The target was the NADH:ubiquinone oxidoreductase 30kDa subunit domain-containing protein from bacteria.

Target sequence: MIKIEVSLENVRDKIKEFYKEKEWHFLTLNGVALEDNKVEIQWIFSKYEAMDEVVVFYAKIKYSEIVPSIVDIIPSAIISQREIVDMFGVEVEGSEKGLYLDEDSELRPLSCTVN

Starting nanobody, numbered sequentially along the chain: QVQLVESGGGLVQAGGSLRLSCAVSGRTFSISVLGWFRQAPGKEREFVAGIPVSDGYTYVADSAKGRFTISRDNAKNSVYLQMDSLKPEDTALYYCAALSLIRNPRTGSIDIKFYWGQGTQVTVSS

Computed backbone of the complex, before any changes:
């Protein structure tokens, strides 16, 4: 597993240079909760010709920061972008945080006091 | 804990066809990519074809383009390799492979595992 630190400002360019759809499979966009109200965002790839070769681009951010979308580069990323918004409450460009709170039966957000 | 069982290998004349099958069991929900690799005696294992679970695009090694086709049957938890226009150079032990990804919901940690089958022999006579 190779880890490459990126920033929200350069991650799109780094992925554009790296990604060749015939060589790399985009596995997922992942989030790992950190201390001090931060989250590590991870863009994870595997190589088709050596599927045990894994590359992870990562950025440590605050939950208030907006993660850029890579759907224009990798259309399949939309699924994991939606999942990370739902699971961690991070904001991704083009995916709004409040979408998973739209159910009337769950007007109270994900608090421990919700019935 | 993914298990892969290949079948469909055998002896075939050059120019012939074979269809390999791989039955997938265990934690099938965690599989991200399925594929085929092959290893000829005295050579390193090489990629043949791959199919991501998330979409329908297939990826085939240059040595097999236009001759081999990978496909999935989700209802049967199976992946297939259709091999046409076989050559003696295609003689190898063919392995089904799976890349599994599991997210720990408490920590967000990712566990990535790679699984092989036992292989099925394909022998192409000239």
């Amino acid at each position: 597993m190779i880890k490459i630190e990126v920033s929200l400002e350069n991650v799109r360019d780094k992925i554009k240079e790296f990604y060749k759809e015939k060589e790399w499979h985009f596995l997922t966009l992942n989030g790992v909760a950190l201390e001090d109200n931060k989250v590590e965002i991870q863009w994870i790839f595997s190589k088709y010709e050596a599927m045990d070769e894994v590359v992870v681009f990562y950025a440590k951010i605050k939950y208030s920061e907006i993660v850029p979308s890579i759907v224009d580069i990798i259309p399949s990323a939309i699924i994991s972008q939606r999942e990370i918004v739902d699971m961690f409450g991070v904001e991704v460009e083009g995916s709004e945080k409040g979408l998973y709170l739209d159910e009337d039966s769950e007007l109270r957000p994900l608090s421990c006091t919700v019935n | 804990q993914v298990q892969l069982v290949e079948s469909g290998g055998g002896l075939v004349q050059a120019g012939g066809s074979l269809r390999l099958s791989c039955a997938v069991s265990g934690r099938t929900f965690s599989i991200s990519v399925l594929g085929w690799f092959r290893q000829a005696p005295g050579k390193e294992r090489e990629f043949v074809a791959g199919i991501p679970v998330s979409d329908g695009y297939t990826y085939v090694a240059d040595s097999a383009k236009g001759r081999f086709t990978i496909s999935r049957d989700n209802a049967k938890n199976s992946v297939y390799l259709q091999m046409d226009s076989l050559k003696p150079e295609d003689t190898a032990l063919y392995y089904c492979a799976a890349l599994s990804l599991i997210r720990n919901p408490r920590t967000g940690s990712i566990d990535i595992k790679f699984y092989w089958g036992q292989g099925t022999q394909v022998t192409v006579s000239s």

All structures and outcomes here were computed, and none was checked by experiment.

## Trial 1: position 108

The binder received lysine in place of Gly108, a CDR3 residue whose backbone hydrogen-bonded to target Asn30. Predicted binding went down. Lys108 kept that bond and reached target Val32, but binder Ser32 lost its hydrogen bond to target His25 and binder Tyr59 left target Glu21. These distant losses may have outweighed the gain.

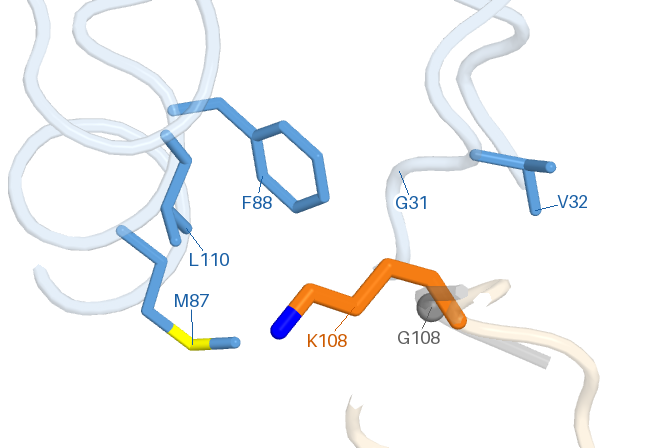
Lysine (orange) in place of Gly108 (gray), with target residues including Gly31, Val32, Met87 and Phe88 in blue. Here and below, any dashes link polar atoms that lie close in one sampled model; a bond that most other predictions lack is treated as absent in the text.

## Trial 2: positions 99 and 108

CDR3 received methionine in place of Leu99, which lay against target Leu27, and arginine in place of Gly108. According to the model, the pair decreased binding. No reliable pose emerged, so contacts could not explain the decline.

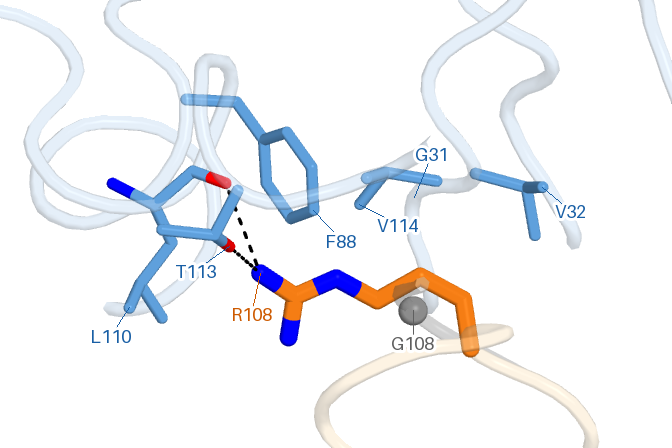
Arginine in place of Gly108, with target Gly31, Val32 and Phe88.

## Trial 3: positions 103 and 107

This CDR3 trial concerned alanine in place of Arg103 and asparagine in place of Thr107. The arginine had hydrogen-bonded to target Thr28 and Asn30 and touched Met87, while the threonine grazed target Val32 and Ala33. The substitutions were predicted to hurt binding. The pose shifted, Ala103 made no lasting contact, and Asn107 remained peripheral. Losing arginine's long polar reach was a plausible cause, though it was not isolated.

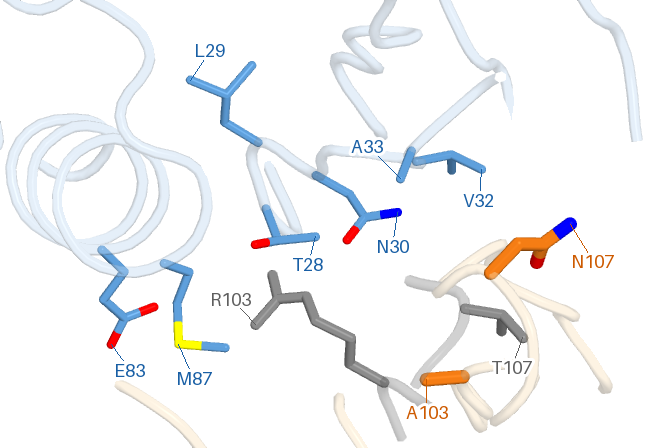
Alanine in place of Arg103 and asparagine in place of Thr107, with target Thr28, Asn30, Val32 and Met87.

## Trial 4: positions 35, 99 and 103

The binder received phenylalanine in place of both Gly35 and Leu99, and tyrosine in place of Arg103. Gly35, in CDR1, had made no stable target contact, whereas the others engaged the target's strand at Leu27, Thr28 and Asn30. Predicted affinity fell sharply relative to the running best. The added rings may have crowded the binder or the interface, but there was no dependable pose to show this.

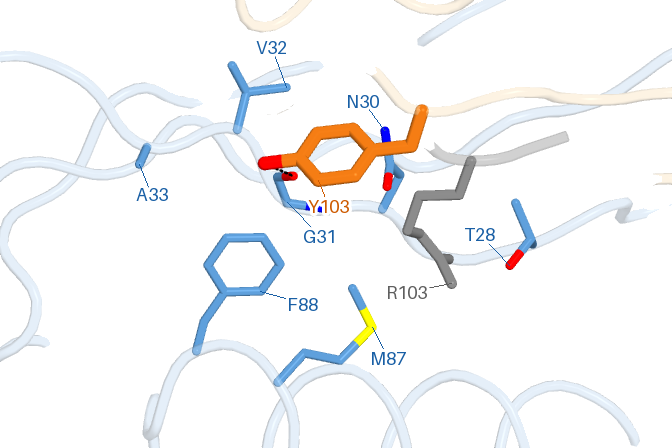
Tyrosine in place of Arg103, with target Thr28, Asn30 and Met87.

## Trial 5: positions 29 and 108

Serine in place of Phe29, a CDR1 residue without steady target contact, accompanied lysine in place of Gly108, the backbone partner of target Asn30. This variant was predicted to be a much stronger binder and became the running best.

In a shifted pose, Lys108 rested on the target's helical Met87 and Phe88, which probably suited the hydrocarbon stem of lysine. Binder framework residue Phe47 gained target Ala50 and Met51, and binder Phe37 gained target Asp52. Because Lys108 alone had lowered predicted binding, Ser29 evidently mattered, although it made no steady contact either and was never tried alone.

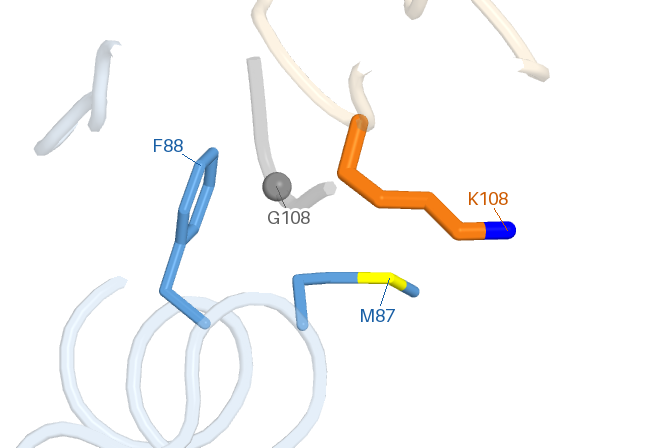
Lysine in place of Gly108, with target Met87 and Phe88 and the old binder overlaid on the new pose.

## Trial 6: positions 101, 108 and 109

CDR3 received asparagine in place of both Leu101 and Lys108, and histidine in place of Ser109. On the target, Leu101 had touched Leu27 and Thr28, Lys108 had covered Met87 and Phe88, and Ser109 had hydrogen-bonded to the Gly31 backbone. Predicted binding went down steeply. The pose moved: Asn101 kept only target Leu27, Asn108 bonded to target Asn30 and Gly31, and His109 met target Val32. The new polar contacts apparently did not make up for the lost nonpolar packing.

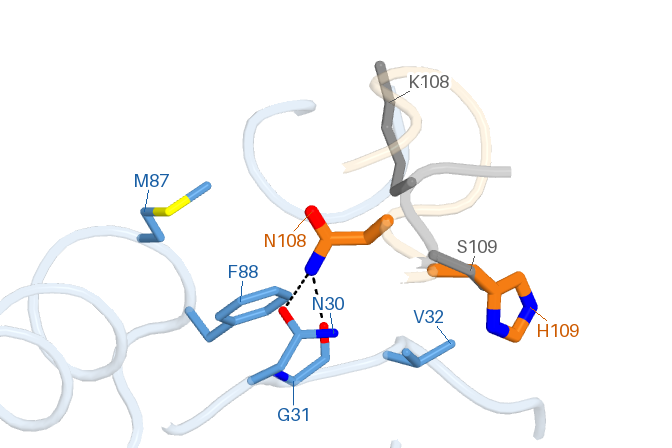
Asparagine in place of Lys108 and histidine in place of Ser109, with target Asn30, Gly31, Val32, Met87 and Phe88 and the old binder overlaid on the new pose.

## Trial 7: positions 34, 99 and 109

The binder received tyrosine in place of Leu34 (CDR1), phenylalanine in place of Leu99 and histidine in place of Ser109. These residues had respectively brushed target Met51, contacted target Leu27 and Met51, and bonded to target Gly31. According to the model, binding decreased greatly. Each replacement was bulkier, but without a trustworthy pose the cause remained unresolved.

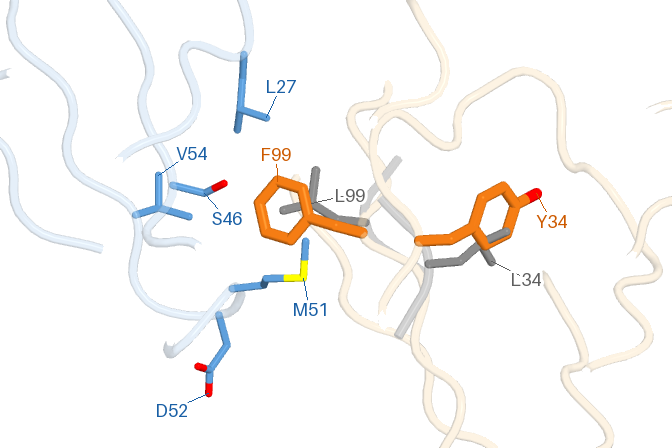
Phenylalanine in place of Leu99 and tyrosine in place of Leu34, with target Leu27, Met51 and Val54.

## Trial 8: position 99

This trial concerned phenylalanine in place of binder Leu99, which lay against target Leu27 and Met51. It was predicted to hurt binding badly. The ring kept both partners and added target Val54, but binder Pro52 left target His25, and target Glu49 lost its contact with binder Tyr59 and its salt bridge with binder Lys65. The site seemed to suit leucine's shape, with a larger ring disturbing the fit elsewhere.

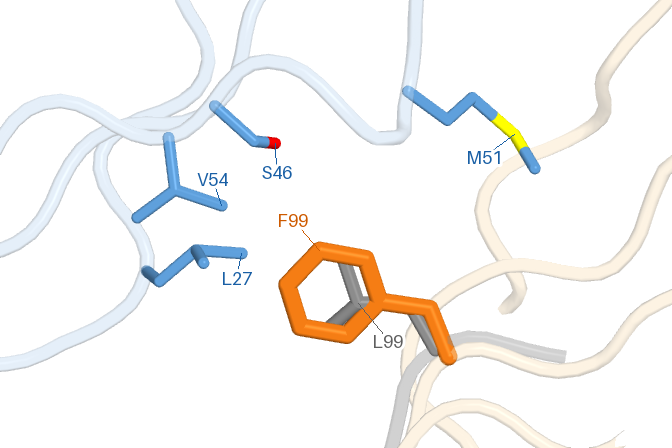
Phenylalanine in place of Leu99, with target Leu27, Ser46, Met51 and Val54.

## Trial 9: positions 99, 109 and 114

CDR3 received glutamine in place of Leu99, arginine in place of Ser109 and tryptophan in place of Phe114. On the target, Leu99 had met Leu27 and Met51, Ser109 had bonded to Gly31, and Phe114 had spanned Met51, Asp52 and Val54. Computed affinity dropped far below the running best. In an altered pose, Gln99 bonded to target Ser46 but left Met51, Arg109 had no stable partner, and Trp114 kept only target Met51, adding a hydrogen bond to its backbone. Thinner packing around this methionine may have contributed.

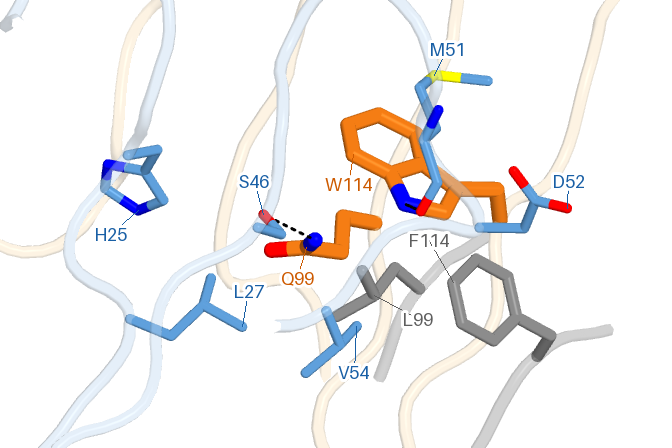
Glutamine in place of Leu99 and tryptophan in place of Phe114, with target Leu27, Ser46, Met51 and Asp52.

## Trial 10: positions 52 and 110

The binder received glutamine in place of Pro52 (CDR2) and tyrosine in place of Ile110 (CDR3). The proline had touched target His25 and Tyr48, while the isoleucine lay on target Thr28 and Asn30 with a backbone hydrogen bond to the latter. The variant was modelled as a weaker binder than the running best. Both positions kept their partners and added hydrogen bonds, Gln52 to target His25 and Tyr48 and Tyr110 to target Glu83. Binder Lys65 lost its salt bridge to target Glu49, but otherwise the contacts did not explain the result.

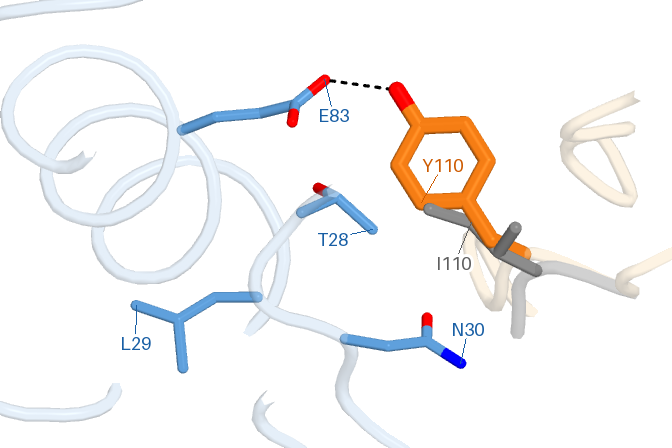
Tyrosine in place of Ile110, with target Thr28, Asn30 and Glu83.

## Trial 11: positions 110 and 114

The binder received leucine in place of Ile110, which held target Thr28 and Asn30, and lysine in place of Phe114, which covered target Met51, Asp52 and Val54. Predicted binding went down markedly. Lys114 formed a salt bridge with target Asp52 but left Val54, and Leu110 lost target Thr28 and the backbone bond to Asn30. The pose shifted, suggesting that the charge pair could not replace the original fit.

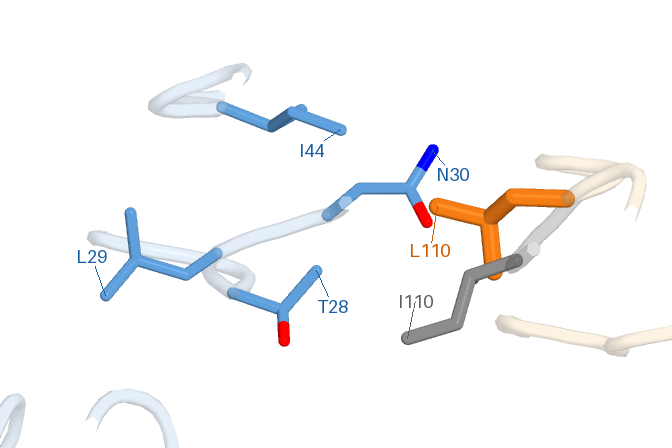
Leucine in place of Ile110, with target Thr28, Asn30 and Ile44.

## Trial 12: positions 32 and 114

The binder received glycine in place of Ser32, a CDR1 residue skimming target His25 and Leu27, and arginine in place of Phe114, the ring beside target Met51. According to the model, the pair greatly decreased binding. No credible pose was obtained, so neither substitution could be singled out.

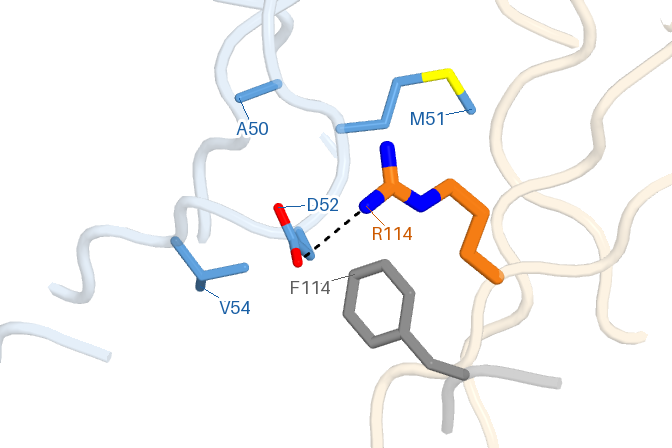
Arginine in place of Phe114, with target Met51, Asp52 and Val54.

## Trial 13: position 33

This trial concerned tyrosine in place of binder Val33, a CDR1 residue that touched only target Met51. It was predicted to help binding and was carried forward. Tyr33 reached target His25 and Tyr48 as well as Met51, and hydrogen-bonded to the Tyr48 backbone. A ring with a polar tip probably suited this partly aromatic patch, outweighing contacts lost by binder Phe37 and Phe47.

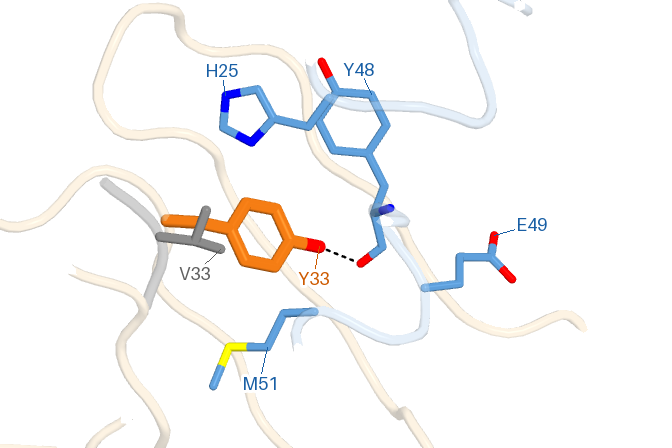
Tyrosine in place of Val33, with target His25, Tyr48 and Met51.

## Trial 14: positions 32, 52 and 59

The binder received alanine in place of Ser32, valine in place of Pro52 and leucine in place of Tyr59. The serine had grazed target His25 and Leu27, and both CDR2 residues had touched target Tyr48. Predicted affinity increased relative to the running best, and all the substitutions were kept. Ala32 stayed marginal, Val52 added target His25, and binder Tyr57 joined Val52 and Leu59 against target Tyr48. Better nonpolar enclosure of that ring was a plausible reason, although no substitution was isolated.

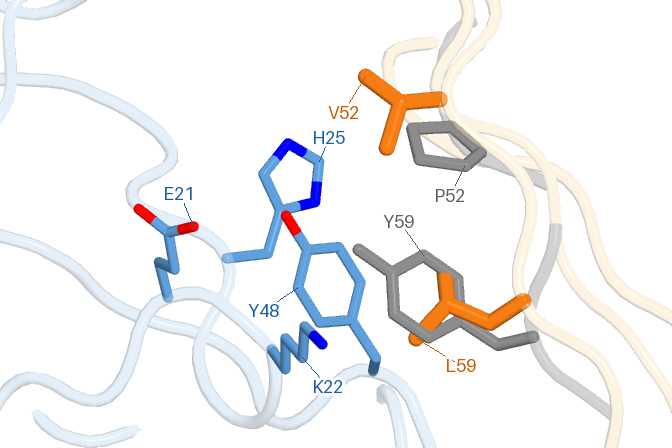
Leucine in place of Tyr59 and valine in place of Pro52, with target Lys22, His25 and Tyr48.

## Trial 15: positions 57, 59 and 114

The binder received leucine in place of both Tyr57 and Phe114, and tyrosine in place of Leu59. The CDR2 pair had flanked target Tyr48, while Phe114 touched target Met51 and Asp52. The variant was predicted to be a much weaker binder. As the pose changed, Leu57 moved to target Ser76, Tyr59 moved to target His25, and Leu114 kept only target Met51. Binder Val52 also left target Tyr48, and binder Leu99 and Leu101 left target Leu27, so the decline probably reflected disruption at both sites.

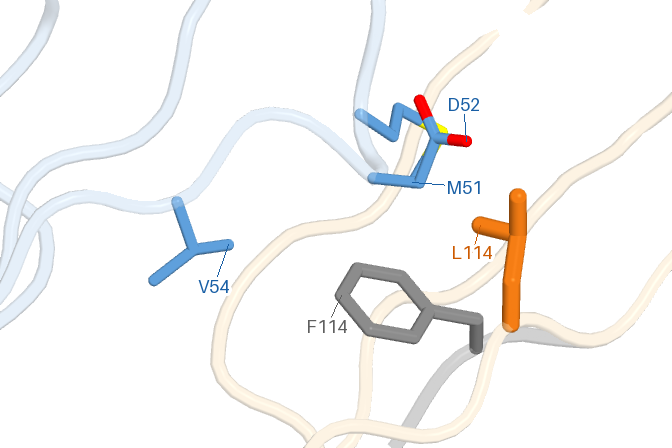
Leucine in place of Phe114, with target Met51, Asp52 and Val54.

## Trial 16: position 33

The binder received histidine in place of Tyr33, which contacted target His25, Tyr48 and Met51 and bonded to the Tyr48 backbone. Predicted binding went down sharply. His33 kept those neighbors but not the hydrogen bond, and binder Ala97 and Trp116 lost target Met51. A ring alone thus seemed insufficient without tyrosine's reach and hydroxyl.

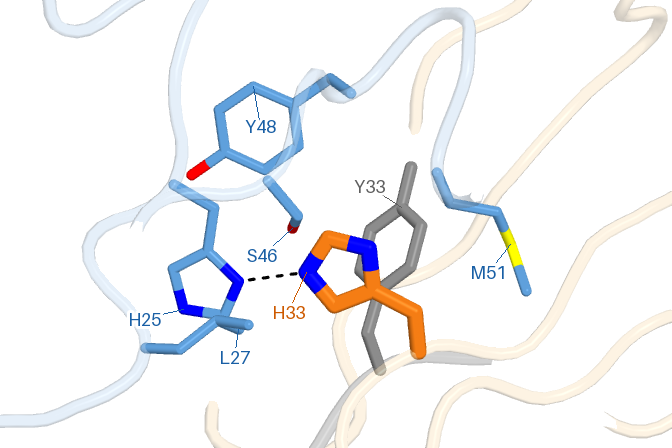
Histidine in place of Tyr33, with target His25, Tyr48 and Met51.

## Trial 17: positions 33, 99 and 108

The binder received tryptophan in place of Tyr33, tyrosine in place of Leu99 and leucine in place of Lys108. On the target, these had respectively engaged the patch around Tyr48, the Leu27 and Met51 pair, and Met87 and Phe88. According to the model, binding decreased greatly. Leu108 preserved the helix contacts, but Trp33 lacked the bond to the target backbone, and Tyr99 traded target Met51 for a hydrogen bond to His25. Binder Val52 and Tyr57 left target Tyr48. The aromatic changes resembled earlier setbacks, though their individual effects were not separated.

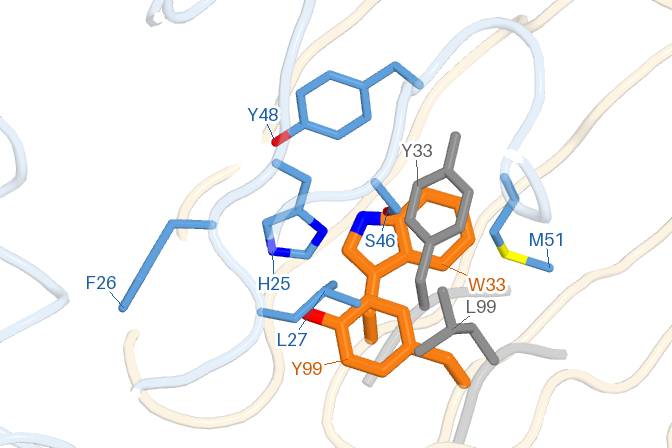
Tryptophan in place of Tyr33 and tyrosine in place of Leu99, with target His25, Leu27, Tyr48 and Met51.

## Final design and target preferences

The best design came from trial 14 and carried Ser29, Ala32, Tyr33, Val52, Leu59 and Lys108. It was predicted to bind far better than the starting nanobody, with a confidently modelled interface.

Final sequence: QVQLVESGGGLVQAGGSLRLSCAVSGRTSSIAYLGWFRQAPGKEREFVAGIVVSDGYTLVADSAKGRFTISRDNAKNSVYLQMDSLKPEDTALYYCAALSLIRNPRTKSIDIKFYWGQGTQVTVSS

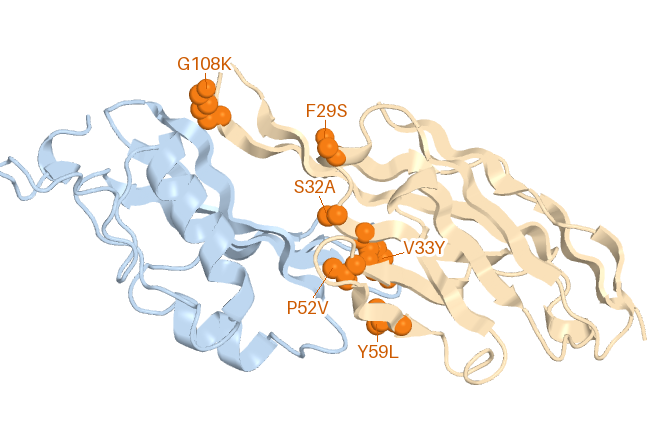
The final complex, with the target pale blue, the binder pale orange and side chains that differ from the start as orange spheres.

The predictions favored tyrosine at binder position 33, bonding to the backbone of target Tyr48, with binder Val52, Tyr57 and Leu59 around that residue's ring. Target Leu27 and Met51 were best served by nonpolar side chains, notably binder Leu99, Leu101 and Phe114. Further along CDR3, the favored design had Ser109 and Ile110 bonding to target Gly31 and Asn30, Arg103 forming a salt bridge with target Glu83, and Lys108 lying on target Met87 and Phe88. That lysine helped only when accompanied by binder Ser29.

The clearest substitutions to avoid were phenylalanine at binder position 99 and histidine at 33, each unfavorable alone. Replacements of binder Arg103, Ser109, Ile110 or Phe114 also fared poorly, but were tried only in combinations. Overall, the predictions did not favor gaining hydrogen bonds or salt bridges at the expense of established packing.